# Nanobody mutations against a Vibrio target

The target is the phage tail assembly chaperone-like domain-containing protein from Vibrio.

Target sequence: MTYTIKTLTDAHGETLYNVPAEPEILMKMGFNAQQAVEMCHAAEQEARWAHIRAERDSTLSQTDFTQVGDAPMTEDKQREFATYRQALRDLPQQFSNPNEVIWPPRPTL

Starting nanobody, with both chains numbered sequentially: QVQLVETGGGLVQAGGSLRLSCAASGSTFSRYSMGWFRQAPGKEREFVATIISGNGRIYYADSVKGRFTISRDNGKNMVYLQMHSLKPEDTAIYYCAAFPPVEDDSSPGGRYWGQGTQVTVSS

Folding the sequences together gives this model.
């Protein structure tokens, strides 16, 4: 599966959009073989973070109801969800490698 | 050192087809990887397709896979982009690109653009 570099500044300073993350294409854009491989790894990591952030944002949306003033739950349960939601928000800061992300356990109602 | 001239652009209805041509001048065409990029108003220049010199490997942007075909004719120094099932989102200036072989890491590799040809897809 080929990842995409959404925004690429080539060796001449020009901005190119949606360049395939393929070493032989990047080498034609003026990057050496080591740079091209590193750029492809970075594109893969960026895609993995985008997926993690999308899943986190969906989960935050699904649990918004727990944080309203008339939520149908105990104060202790509401606090438990608030802690969970903060752990979700902190995921991109807590982990540098997206493959090592550990998702916080979702509270039960 | 290489000049590229695109032709074949125009106005076409959605679902229609166009074939873009790129004439290359210069004696080293067969050594160059060739490609197509496009630029819609207010956007950055976007990768469309490339055909790699030597191995002949072809890459397409996901947005055009199955609809566009890149090809080259080294005998005529031509590169083509056959476009089918055109959508309004394909509206852009299409640029032919040439990428010389990278022989020396100490200098920036050359990259050549044509002047572009306008493709407009109406609904």

Every structure and binding outcome here comes from computation, not from experiment.

## Side chains of CDR2 and CDR3

Problem: What does Y59R, in the binder's CDR2, do to the starting design?

Solution: Predicted affinity is lower. Y59 rests against target E22, E24 and I25 and hydrogen-bonds to E24. The arginine candidate cannot be placed reliably, so its contacts are unknown, but a flexible, charged chain may be a poor substitute for the flat ring.

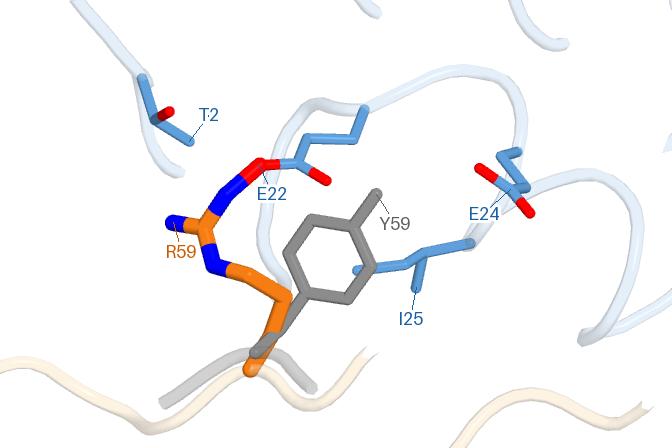
Y59R near target T2, E22, E24 and I25, with the old side chain gray, the new one orange and target residues blue. The close-ups each come from a single predicted structure, whose polar contacts are dashed; the text counts only contacts that most of the models share.

Problem: How does V102I, a small enlargement in CDR3, fare?

Solution: It ranks about the same. Valine only grazes target M27, whereas the longer isoleucine packs against it. Elsewhere, binder W113 gains packing with target E14, and binder I52 loses it with target E24. The starting design remains the running best.

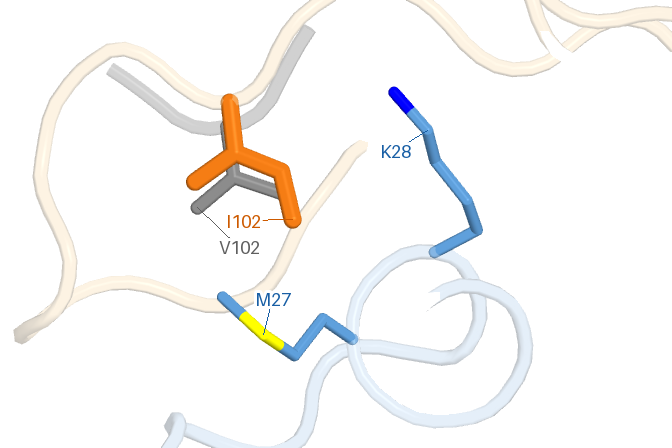
V102I beside target M27 and K28.

Problem: What follows when Y59L puts an aliphatic side chain in CDR2?

Solution: The candidate underperforms in silico. Leucine has neither the ring that covers target E22, E24 and I25 nor a hydroxyl to offer E24. No dependable pose emerges, though the result suggests that hydrophobicity alone is insufficient here.

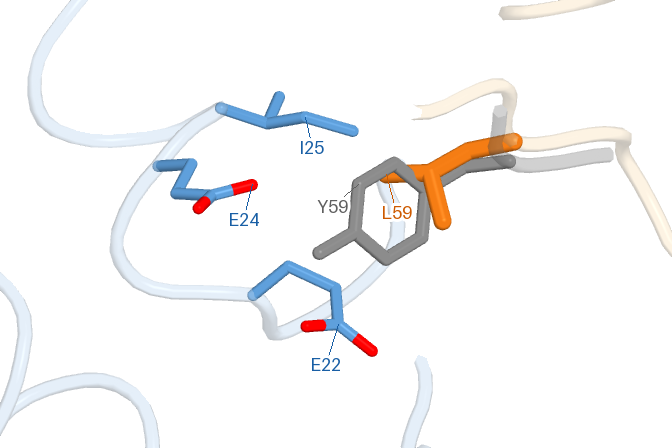
Y59L with target E22, E24 and I25.

Problem: R111F trades a CDR3 charge for an aromatic ring. Where does it rank?

Solution: It ranks lower. R111 forms salt bridges with target D10 and E14 and lies against H12 and E14. The phenylalanine candidate's position is too uncertain to read contacts from. A bulky, rigid ring may fit this site poorly.

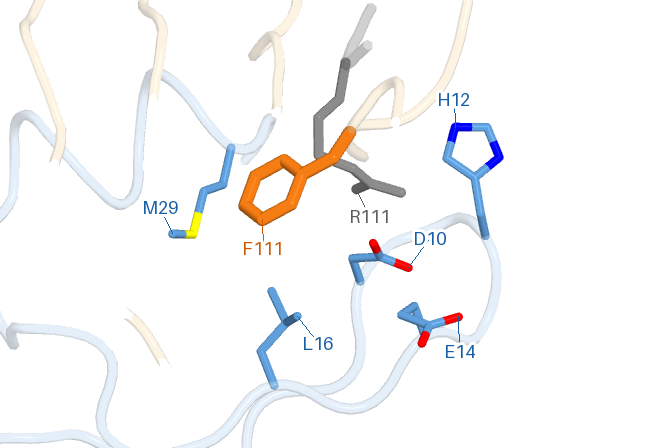
R111F among target D10, H12, E14, L16 and M29.

Problem: What is the effect of F99L, which removes a ring from CDR3?

Solution: The modelled interaction gets stronger, and F99L is carried forward. F99 contacts K28 and M29 on the target helix, while leucine keeps only K28. Binder R111 also stops packing against target H12. These losses do not explain the gain, though a smaller side chain may sit more easily against the helix.

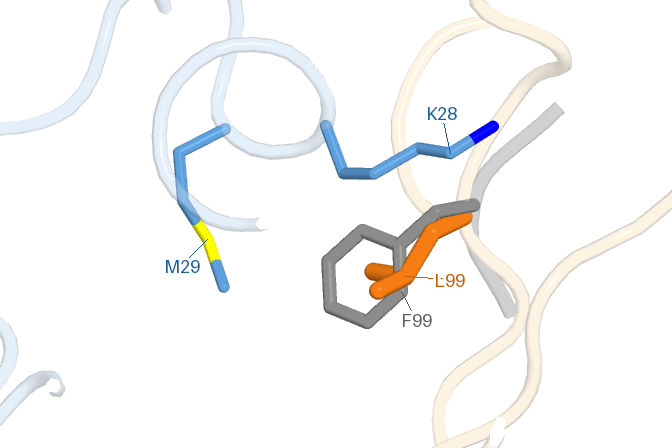
F99L next to target K28 and M29.

Problem: With F99L in place, how does S107Y in CDR3 compare?

Solution: Predicted affinity is essentially unchanged, so serine stays. Neither residue makes lasting contact with the target, which apparently leaves the added ring with nothing to pack against.

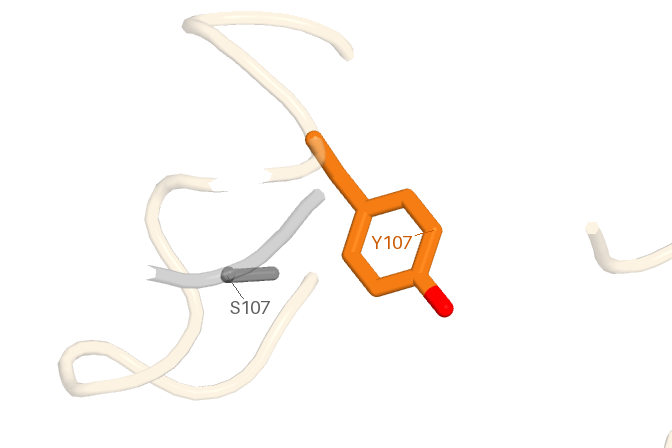
S107Y, with the old binder laid onto the new pose and no target residue near enough to draw.

Problem: What happens with Y59V, a short, branched side chain in CDR2?

Solution: It comes out far behind in the prediction. In the running best, Y59 packs with target E22 and I25 and hydrogen-bonds to E24. Valine yields no trustworthy pose. As the smallest replacement tried here, it probably leaves the most of that surface uncovered.

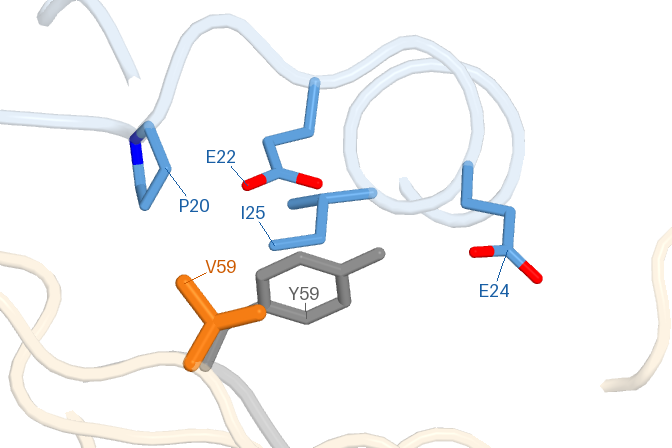
Y59V near target P20, E22, E24 and I25.

## Along the CDR2 loop

Problem: Does S53Q, a longer polar side chain in CDR2, change the ranking?

Solution: The candidate is about level with the running best and is not kept. S53 only brushes target K28, and glutamine finds no steady partner. Binder W113 loses its hydrogen bond to target E14 without evident cost.

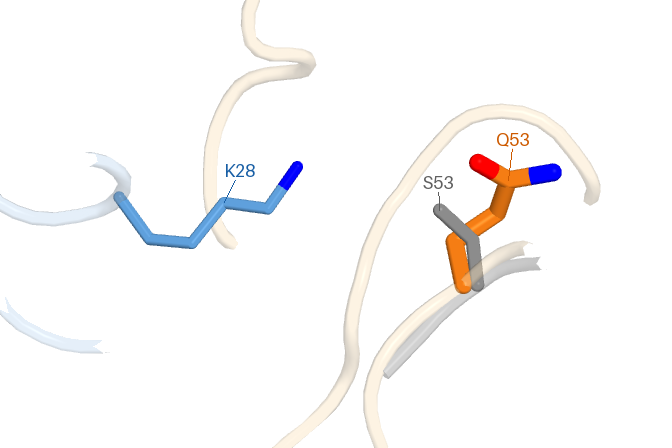
S53Q and target K28.

Problem: How does T50I, which removes a hydroxyl from CDR2, perform?

Solution: It outperforms the running best in silico and joins F99L. Both residues contact target I25, but isoleucine offers a larger, wholly nonpolar surface, which plausibly suits that hydrophobic partner. Packing also appears between binder R45 and target L16, and between binder R111 and target H12.

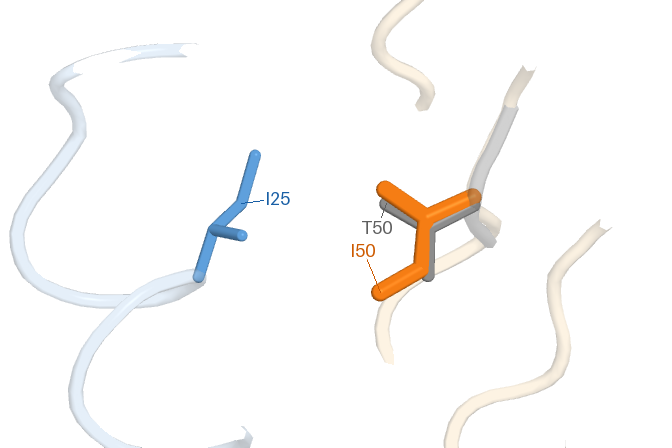
T50I beside target I25.

Problem: What does the extra methyl group of S53T do in CDR2?

Solution: The modelled interaction holds steady, and serine is retained. In the current model S53 hydrogen-bonds to target K28, whereas threonine hardly reaches it. That bond seems to contribute little, as is common when water can take a partner's place.

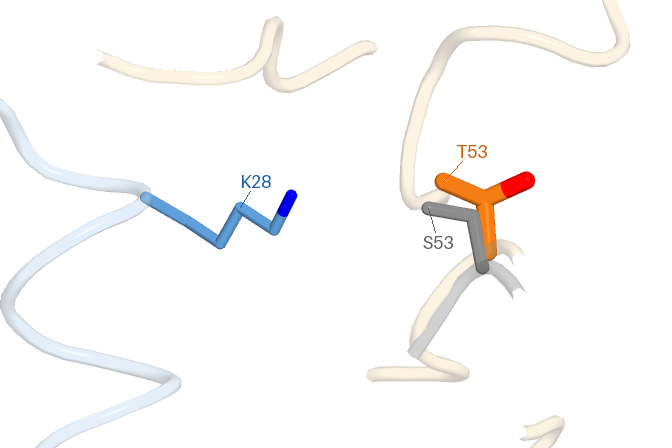
S53T next to target K28.

Problem: Where does R57P, a proline in CDR2, leave the design?

Solution: Predicted affinity is lower. The salt bridge from R57 to target E24 gives way to simple packing, and binder N55 loses its hydrogen bond to the same glutamate. In the binder's framework, R45 stops packing with target L16 while E44 gains target Y17. Proline restricts the backbone and lacks an amide hydrogen, so it may distort the loop.

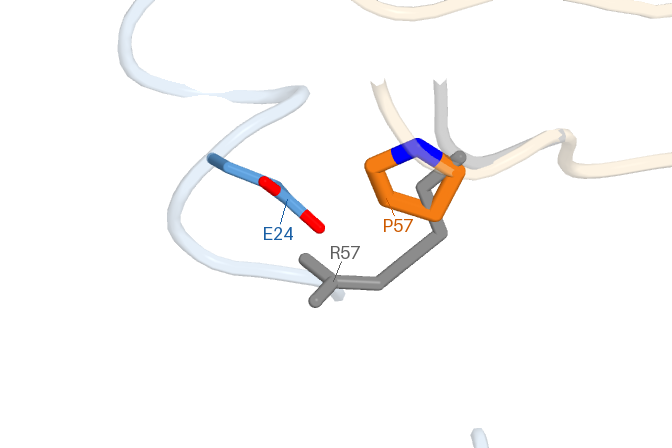
R57P with target E24.

## The C-terminal side of CDR3

Problem: What comes of S106L, a hydrophobic mutation in CDR3?

Solution: It makes no clear difference to the ranking and is left out. Neither serine nor leucine engages the target consistently. Elsewhere, binder L99 picks up target M29, and binder R111 lets go of target H12.

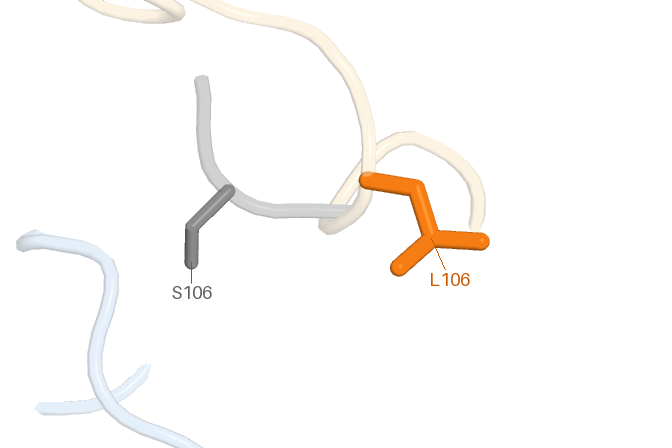
S106L, with the old binder overlaid on the new pose and no target residue within drawing distance.

Problem: R111V shortens a CDR3 side chain and removes its charge. How does it fare?

Solution: It comes out ahead in the prediction and becomes the running best. Arginine's salt bridges to target D10 and E14 disappear, along with its packing against H12. V111 instead hydrogen-bonds through its backbone to target D10 and H12 and packs against M29, while binder G110 gains a backbone-to-backbone hydrogen bond with target K28.

Other binder residues adjust: L99 gains target M29 as F37 loses it, E44 shifts from target T15 to Y17, and E46 loses its hydrogen bond to target N18. Compact valine may let the loop settle against the target in a way that arginine and phenylalanine do not.

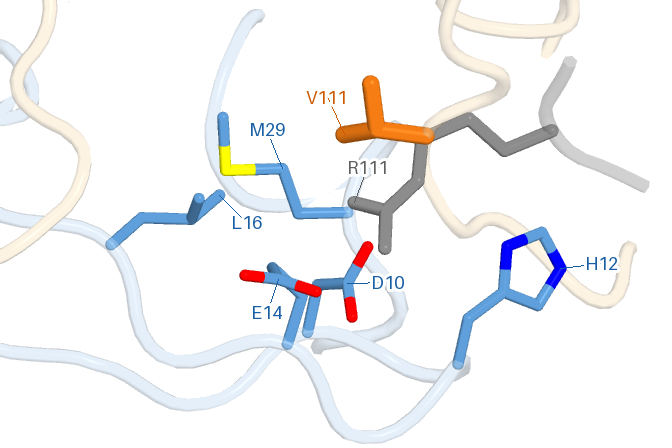
R111V among target D10, H12, E14, L16 and M29.

Problem: With R111V carried forward, what does the neighbouring mutation G110D do?

Solution: The modelled interaction gets weaker. Glycine's backbone bond to target K28 is lost, and aspartate merely skims target H12. Binder V111 loses its bonds to target D10 and H12 and its packing with M29, although binder F37 and E44 regain target M29 and T15, respectively. The loop may need glycine's small size or flexibility, and a negative charge near target D10 could add to the cost.

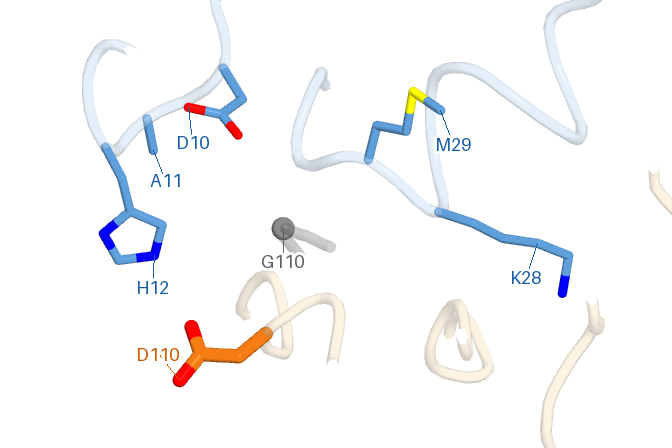
G110D near target D10, A11, H12, K28 and M29.

## CDR2 and the target helix

Problem: How does R57K, which keeps the positive charge in CDR2, compare?

Solution: The two designs rank alike, so arginine stays. Its salt bridge with target E24 becomes a glancing contact with lysine. This suggests that the bridge is dispensable, and that proline's penalty has more to do with loop shape.

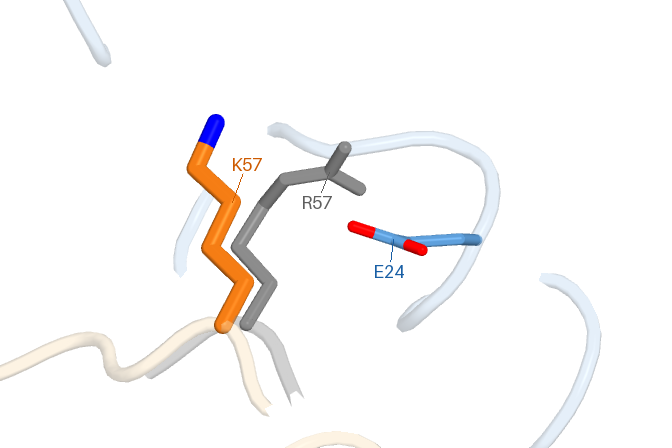
R57K beside target E24.

Problem: I50L moves the branch point of a CDR2 side chain. What is the result?

Solution: Predicted affinity stays about the same, and isoleucine is retained. Both isomers pack against target I25, so nonpolar bulk seems to matter more here than exact shape.

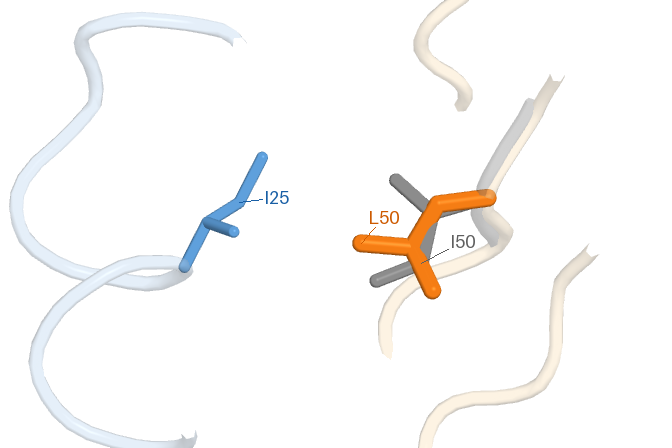
I50L with target I25.

Problem: What does a negative charge in CDR2, introduced by S53D, do?

Solution: The candidate roughly ties in silico and is not adopted. Serine's faint contact with target K28 becomes a salt bridge, while binder W113 loses packing with target E14. That loss, or the cost of stripping water from the charges, may offset the new pairing.

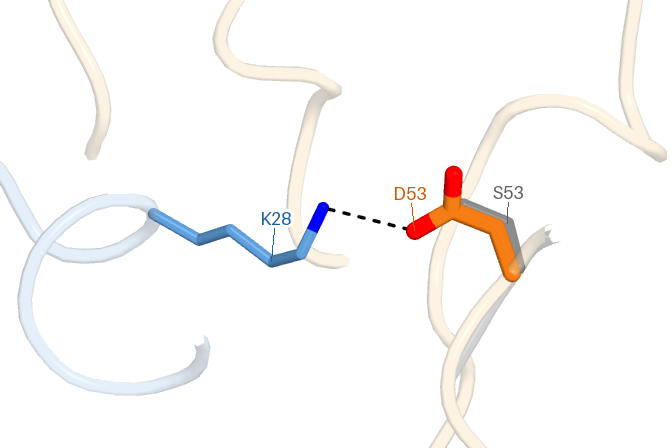
S53D and target K28.

## The whole interface

The overall best design is T50I+F99L+R111V. It ranks far higher than the start, and its interface is predicted with moderate confidence.

Final sequence: QVQLVETGGGLVQAGGSLRLSCAASGSTFSRYSMGWFRQAPGKEREFVAIIISGNGRIYYADSVKGRFTISRDNGKNMVYLQMHSLKPEDTAIYYCAALPPVEDDSSPGGVYWGQGTQVTVSS

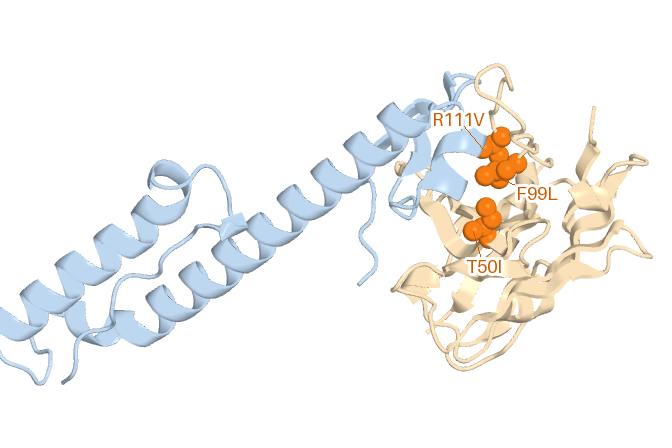
The final complex, with the target pale blue, the binder pale orange and the side chains of T50I+F99L+R111V as orange spheres.

Against the target helix, the predictions favor tyrosine at binder position 59, where it covers target P20, E22, E24 and I25 and hydrogen-bonds to E24. They favor isoleucine or leucine at 50, facing target I25, and leucine over phenylalanine at 99, facing target K28 and M29.

Further along CDR3, they favor glycine at 110 and a compact valine at 111, which together provide backbone hydrogen bonds to target D10, H12 and K28 and packing against M29. The binder's framework also carries contacts, although no candidate tests them: R45 and F47 pair their backbones with that of target Y17, while F37 and W113 rest on target L16.

The predictions argue against arginine, leucine or valine at binder position 59, proline at 57, aspartate at 110 and phenylalanine at 111. The mutations tried at 53, 102, 106 and 107 make little difference. Overall, well-fitted nonpolar side chains and backbone hydrogen bonds appear to do more for predicted affinity at this target than salt bridges do.